Redesigning a minibinder against TtuA

The target is the HTH-type transcriptional regulator TtuA.

Target sequence: MSIRSLRTLQAIARHGSFARAGEVVGLTQSAVSLQVKALEEEFGAQLFDRSRRLPVLTDAGRIVLSRSEEVIALYDKIFEALGDEQSLAGKLKLGAIQTALSEVLPDALAMLKRSHPRVRVHVAAGMSLELARQVAGGELDAAVTTEPVRPVPAEFVSSPLYQEGFWVVAPAGQDGDTVYELLTSMPFIRFDSRAWAGRIIDRELRRQRIEVHEEMILDSREAILKMVEKGLGVAVVPLSEEMHRGLTLTCLPFGEPQLFRKIVLLERPDRGGGRIATALISAIVHAKQKQASEQPAADLSNCSTRL

Starting binder: MERLFSFFKGRNPYEIIFFIWAAMEIDDDDYEEEAKELIEFLMEYLPGMTEEDAREFIDYVLEHREEFERRFR

Backbone model:
């Protein structure tokens, strides 16, 4: 496969014939046909239906054409980067779980915009499973999501960003002494198990035989924390060290030992955001480090860093 | 099993890998609860797949988990 053959594919799609595409790209019709045949052999599928007088893209052809536009764009940016000190420009389609959107991503995206003003990031929210599907399907270039128990398949790229501990959160001043007492004495606000964080919580509740009295299912950490703050129940949520330090709620570590989740940037290797994704990873890691250093010294109730 | 994978016709290989991975994530100790959620997801995103088809897909993946783990390394 070559960039030239992908450009030839585009020319055929735009001009409706192999002969006209050849005129545009400076090849004979037979050379165009050979380049298309080579692409079809490499991809293991016919890209054009040749049963008609004019070539028509197959479903596989439409998929390859769509992706080839992105490949060609990235290839062309290599030459721009070599001639320009401001090398980063373009668009990144980013998905993210709600907890990242409400905490780290605003700071990280602001840093990225200041450092690389020609980069545009299109952000969409979603739950972990759907975001991973959208990365796999190519609707997203990357997703900020949680890593589940099993490793991400090697066919994907998973770049670590930060970790969060799981905490039982209850209204301030609760007299319950244990995780069990807190979780069984009040209405339980469940983190939606279609998010992988919710699945981790549900598995641990079952392993410990903790029977909760569920009244709500929510998919927003911020909404859950607000409901708990208003005395509407108890919950388990993942928290960053910075968020845990800033809460005025009763908090206990969840899990023995405490459970953690890893937040990652998930990409396909053939579609990765390249230098834009690398810059975003750096911005997220930096934003987490800056948030940790800028928090006022918390009281001694912070569990993960004080022990 | 080729019948079950026909639901993926026209989808790229990364989508197929994703659905296999999602099935492998099911905890054996919590199969009925976790399979229910994935069954609903499969039926939503793979047109024409019935609940029986989705269960059969999940069961096949779990029966061959070691083989798929070797392939994903």
């Amino acid at each position: 496969m070559s960039i030239r053959s992908l450009r030839t594919l585009q020319a055929i799609a735009r001009h409706g014939s192999f002969a006209r595409a050849g005129e545009v790209v400076g090849l004979t019709q037979s050379a165009v046909s050979l380049q298309v045949k080579a692409l079809e052999e490499e991809f293991g599928a016919q890209l054009f239906d040749r049963s008609r007088r004019l070539p028509v893209l197959t479903d596989a052809g439409r998929i390859v054409l769509s992706r080839s536009e992105e490949v060609i764009a990235l290839y062309d940016k290599i030459f721009e980067a070599l001639g320009d000190e401001q090398s980063l420009a373009g668009k990144l389609k980013l998905g993210a779980i709600q907890t990242a959107l409400s905490e780290v991503l605003p700071d990280a995206l602001a840093m990225l915009k200041r450092s690389h003003p020609r980069v545009r990031v299109h952000v969409a929210a979603g739950m972990s499973l759907e975001l991973a599907r959208q990365v796999a399907g190519g609707e997203l270039d990357a997703a900020v999501t949680t890593e589940p128990v099993r490793p991400v398949p090697a066919e994907f790229v998973s770049s670590p960003l930060y970790q969060e501990g799981f905490w039982v959160v209850a209204p301030a001043g609760q007299d319950g002494d244990t995780v069990y007492e807190l979780l069984t004495s009040m209405p339980f606000i469940r983190f939606d198990s279609r998010a992988w964080a919710g699945r981790i919580i549900d598995r641990e509740l079952r392993r410990q035989r903790i029977e909760v009295h569920e009244e709500m299912i929510l998919d927003s950490r911020e909404a859950i924390l607000k409901m708990v703050e208003k005395g509407l129940g108890v919950a388990v949520v993942p928290l960053s060290e910075e968020m845990h330090r800033g809460l005025t709620l009763t908090c206990l570590p969840f899990g023995e030992p405490q459970l953690f989740r890893k937040i990652v940037l998930l990409e396909r290797p053939d579609r990765g955001g390249g230098r834009i994704a690398t810059a975003l990873i750096s911005a997220i890691v930096h934003a987490k480090q800056k948030q940790a250093s800028e928090q006022p010294a918390a009281d001694l109730s912070n569990c993960s860093t004080r022990l | 099993m080729e019948r079950l994978f026909s639901f993926f016709k026209g989808r790229n290989p990364y989508e197929i890998i994703f659905f296999i991975w999602a099935a492998m994530e099911i905890d054996d100790d919590d199969y009925e609860e976790e399979a229910k959620e994935l069954i609903e997801f499969l039926m939503e995103y793979l047109p024409g797949m019935t609940e029986e088809d989705a269960r059969e897909f999940i069961d096949y993946v779990l029966e061959h988990r070691e083989e798929f783990e070797r392939r994903f390394r």

None of these binders has been made or tested, so every structure and binding effect here is a prediction.

What happens with W21I and R73W? The binder's Trp21 rests against target Pro148, Val152, Pro153 and Trp196 and hydrogen-bonds to the Pro151 backbone, while Arg73 only grazes target Ala154. The pair is strongly disfavored by the calculation, so the starting binder remains the parent sequence. No reliable bound structure emerges. Isoleucine probably cannot replace the broad indole ring, though R73W may contribute.

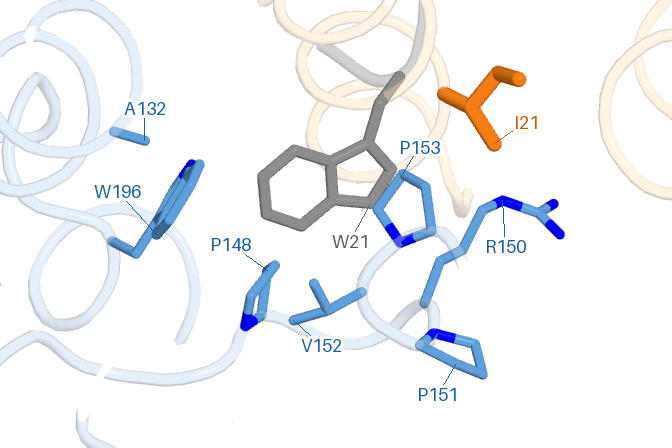
W21I is overlaid on the parent pose near target Pro148, Pro151 and Pro153, with the old side chain gray, the new one orange and the target blue. In every panel, a dashed line is a polar contact in that particular model; only those that persist from model to model count as bonds in the text.

How about P13R and I17V, where Pro13 has no lasting target contact and Ile17 touches target Pro153 and Glu155? This design is predicted to strengthen binding and becomes the parent sequence. Val17 keeps both contacts, and Arg13 just reaches Glu155. A positive charge near that acid may help, but the contacts do not clearly explain the gain.

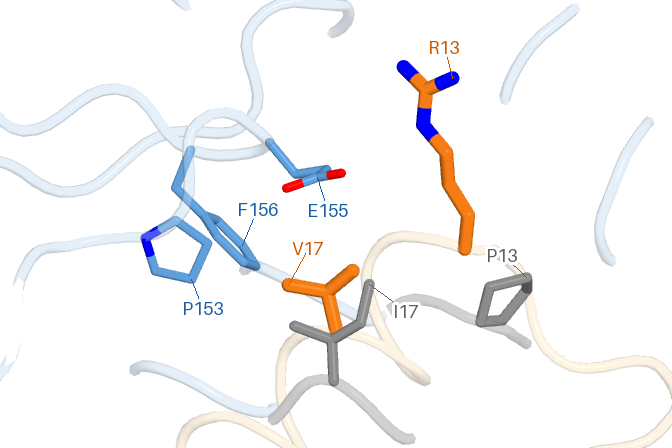
P13R and I17V are shown with target Pro153, Glu155 and Phe156.

Binder Phe18 lies against target Leu129, Ala132, Arg133 and Ala136, while Tyr45 touches Arg133 and hydrogen-bonds to target Glu130. What do F18K and Y45F do? They are predicted to weaken binding greatly and are dropped. The binder cannot be placed with confidence. A likely cause is putting lysine's charge on a largely nonpolar patch, although the tyrosine hydroxyl disappears too.

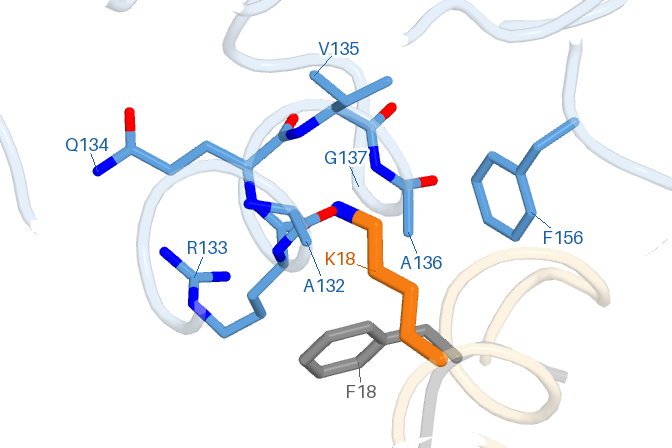
F18K is overlaid on the parent pose beside target Ala132, Arg133 and Ala136.

What follows from E25M and I26V? Binder Glu25 touches target Pro148 and Arg150 and hydrogen-bonds to the backbone of Val149 and Arg150, while Ile26 brushes target Arg203. The design is favored by the calculation, and both changes join the parent sequence. Met25 lies against target Val149, Arg150 and Trp196 and retains a backbone hydrogen bond to Arg203, while Val26 makes no steady contact. Binder Arg13 also settles against target Glu155. Methionine plausibly suits the nonpolar valine and tryptophan, but its effect is not isolated.

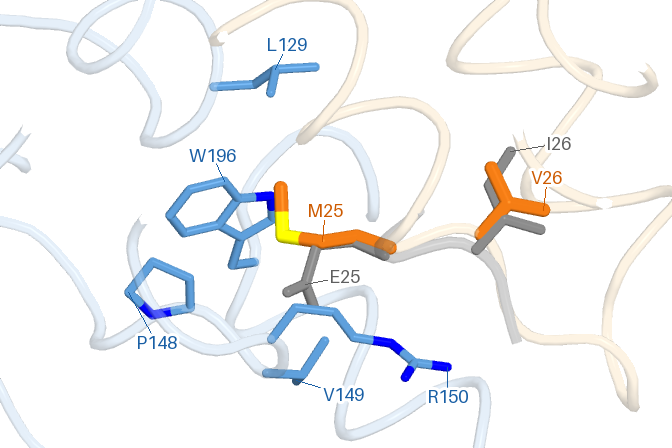
E25M and I26V are shown in the new pose with target Val149, Arg150 and Trp196.

Binder Val17 touches target Pro153 and Glu155, and the Met24 backbone hydrogen-bonds to target Arg150. How do V17Y and M24Y fare? Strongly disfavored by the calculation, they are left behind. Tyr17 keeps only Glu155, and Tyr24 touches Arg150 without the hydrogen bond. One or both rings may be too bulky to let the helix sit properly against this target loop.

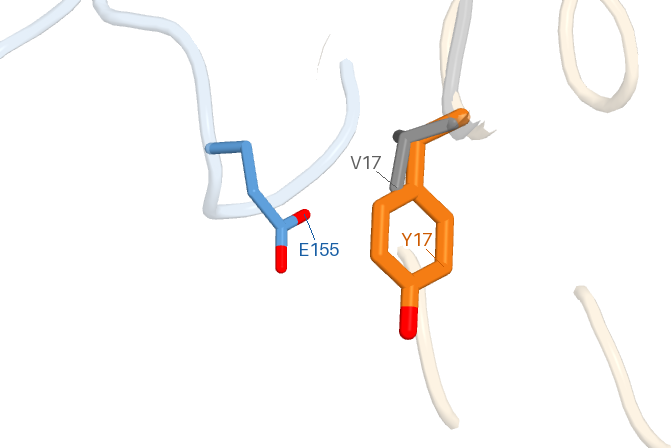
V17Y is shown in the new pose beside target Glu155.

What of N12W and F41I? Binder Asn12 skims target Ala136, Gly137 and Arg268, and Phe41 covers target Leu129, Glu130 and Arg133. The changes are predicted to weaken binding, so the parent sequence stands. Trp12 finds no stable partner, Ile41 loses Glu130, and binder Tyr45 loses its hydrogen bond to that residue. The cost could come from the unpartnered tryptophan or from fitting a beta-branched isoleucine into the helix.

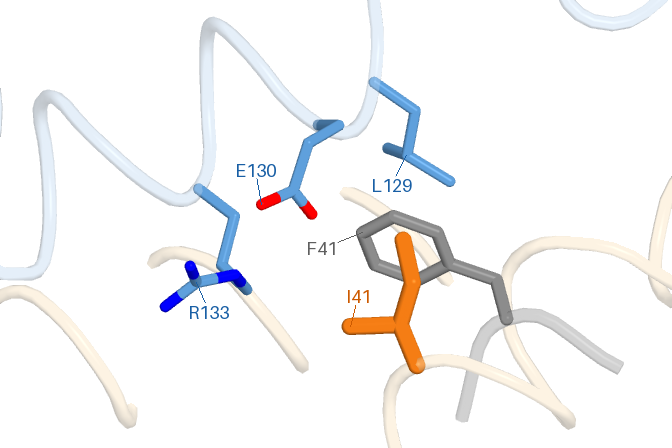
F41I is shown with target Leu129, Glu130 and Arg133.

How do M24A and D30N compare, given that the Met24 backbone bonds to target Arg150 and Asp30 forms a salt bridge with target Arg206? Predicted binding is about the same, and neither change is kept. Ala24 hardly reaches Arg150, and Asn30 touches Arg206 without the charge pairing. Binder Asp27 and Glu34 form new salt bridges to Arg206, which may compensate.

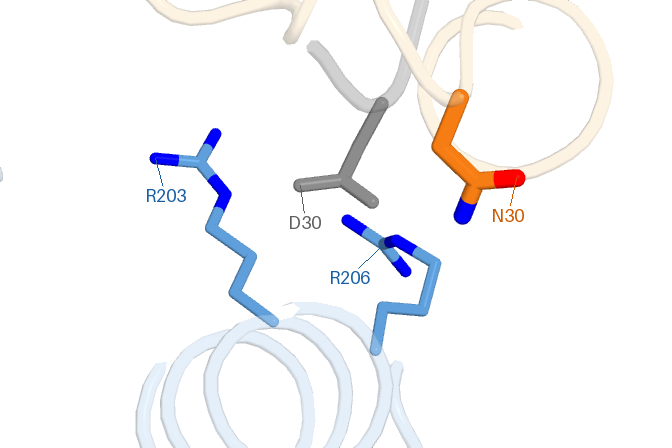
D30N is shown with target Arg203 and Arg206.

What if D30N comes with F41L, altering the acid paired with target Arg206 and the ring over target Leu129, Glu130 and Arg133? The calculation is essentially indifferent, and the parent sequence stays. Asn30 still touches Arg206, and neighboring binder acids again pair with that arginine. Leu41 holds only Leu129, and binder Tyr45 loses its bond to Glu130, suggesting that neither the ring at 41 nor that bond is essential.

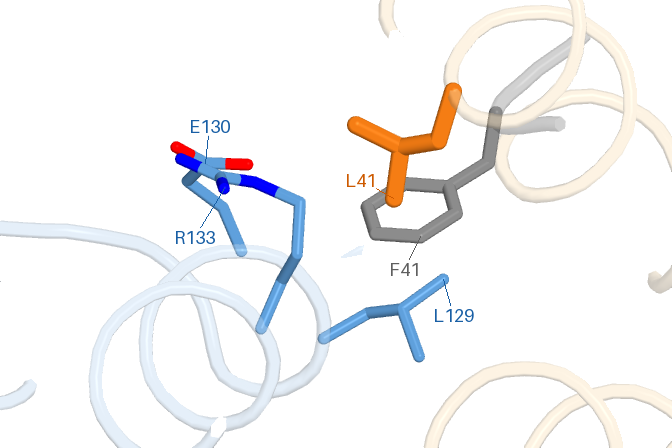
F41L is shown with target Leu129, Glu130 and Arg133.

Binder Phe41 and Tyr45 both touch target Glu130 and Arg133, so what comes of combining F41L with Y45N? Predicted binding hardly moves, and the pair is not adopted. Leu41 contacts target Leu129 and Arg133, while Asn45 hydrogen-bonds to Arg133. This part of the target seems to accept smaller side chains that still supply nonpolar contact and a polar partner.

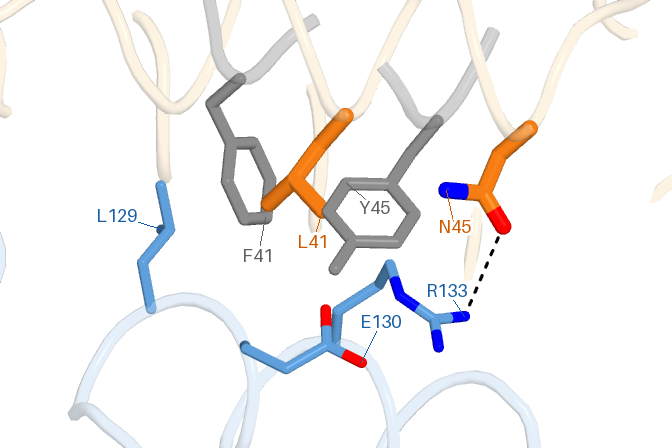
F41L and Y45N are shown with target Leu129, Glu130 and Arg133.

What do E34Q and Y45H bring? Binder Glu34 touches target Arg199 and forms a salt bridge with Arg203, while Tyr45 hydrogen-bonds to target Glu130. The design is neither favored nor disfavored by the calculation, leaving the parent sequence in place. Gln34 keeps Arg199 but loses the salt bridge, and His45 hydrogen-bonds to both target Glu130 and Arg133. Either the bridge matters little or the histidine offsets its loss.

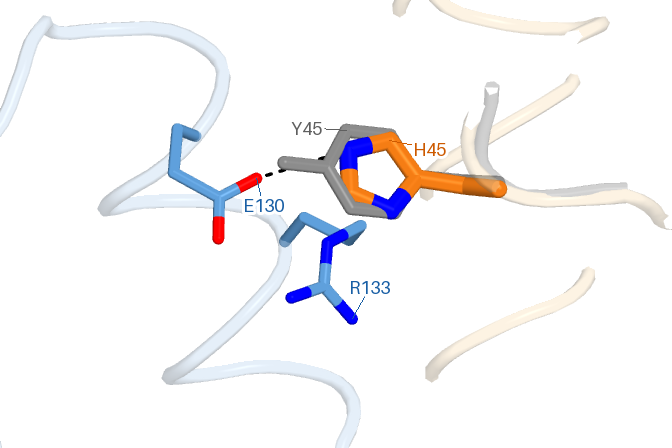
Y45H is shown with target Glu130 and Arg133.

Binder Phe18 sits on the patch around target Leu129 and Ala132, and Glu33 touches target Arg206. Where do F18H and E33R lead? They are predicted to weaken binding sharply and are discarded. His18 gains a hydrogen bond to the target Arg133 backbone but loses Leu129, and Arg33 lands near target Arg190. Poorer nonpolar contact and repulsion between the arginines are both plausible causes.

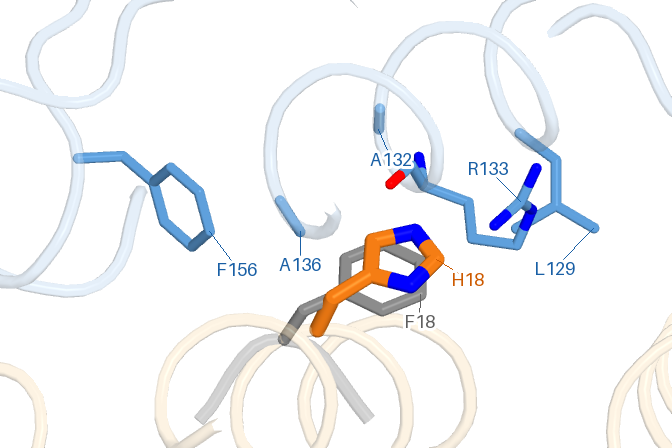
F18H is shown with target Leu129, Ala132, Arg133 and Ala136.

What is the effect of E34L and R65N? Binder Glu34 meets target Arg199 and Arg203, while Arg65 leans on target Arg150 despite their like charges. This design is heavily disfavored by the calculation and is set aside. Leu34 keeps only Arg199, Asn65 has no steady contact, and the binder's Met25 backbone loses its bond to Arg203. The glutamine design tolerates the same losses at Arg203, so the trouble may be a greasy leucine among charges or the missing Arg65 contact.

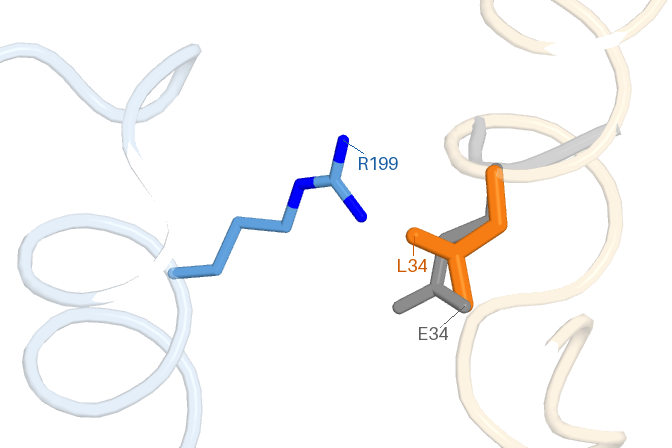
E34L is shown in the new pose beside target Arg199.

Binder Tyr14 contacts target Ala136, Glu155, Arg268 and Asp270, and Trp21 lies along the target's proline-rich loop. How does Y14R do alongside W21I? Together they are predicted to weaken binding severely, and neither is retained. The bound arrangement is too uncertain to read. Both designs containing W21I share this fate, which casts suspicion on it without clearing Y14R.

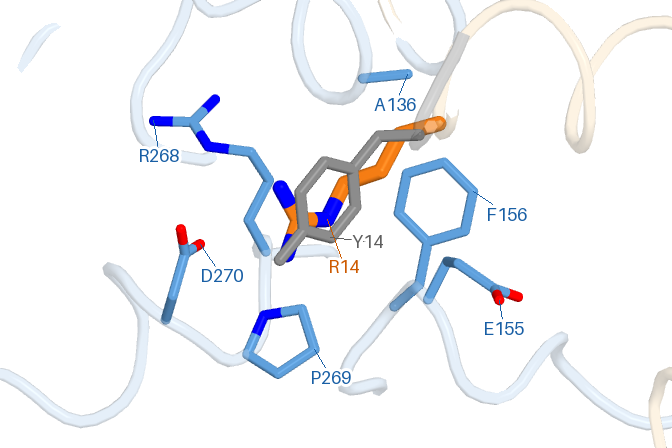
Y14R is shown with target Ala136, Glu155, Arg268 and Asp270.

What about V17I and W21Y? Binder Val17 touches target Pro153 and Glu155, while Trp21 touches target Pro148, Val152 and Pro153 and bonds to the Pro151 backbone. The pair is strongly disfavored by the calculation and is not carried forward. Ile17 keeps the same partners, and Tyr21 still lines the loop but bonds to the target Arg150 backbone instead. Tryptophan's shape and hydrogen-bond geometry may fit better, though restoring isoleucine could also cost something.

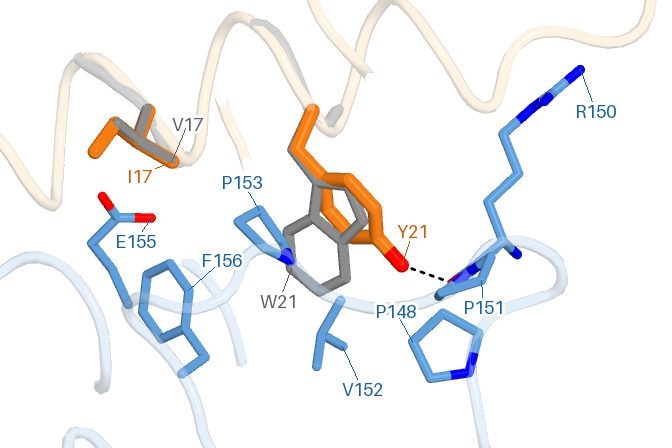
V17I and W21Y are shown in the new pose with target Arg150, Pro151, Pro153 and Glu155.

The best design overall carries P13R, I17V, E25M and I26V. It is strongly favored over the start by the calculation, and its interface is modelled with confidence.

Final binder: MERLFSFFKGRNRYEIVFFIWAAMMVDDDDYEEEAKELIEFLMEYLPGMTEEDAREFIDYVLEHREEFERRFR

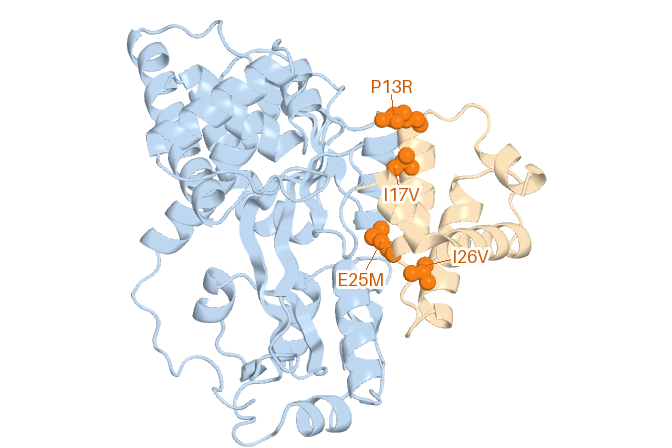
The final complex shows the target in pale blue, the binder in pale orange and the changed side chains as orange spheres.

The predictions favor a binder with aromatic anchors: Trp21 on the target loop from Pro148 to Pro153, Phe18 on target Leu129, Ala132 and Ala136, and probably Tyr14 nearby. Around these they favor a compact Val17, Arg13 near target Glu155, and Met25 against target Val149 and Trp196, although every change is judged as part of a pair.

Binder acids at 27, 30 and 34 suit target Arg203 and Arg206, with an amide tolerated at 30 or 34. Position 41 accepts phenylalanine or leucine, and position 45 accepts tyrosine, histidine or asparagine. The predictions argue against replacing the anchors and, less certainly, against bulky rings at 12, 17 or 24, arginine at 33, leucine at 34, isoleucine at 41 and removing Arg65.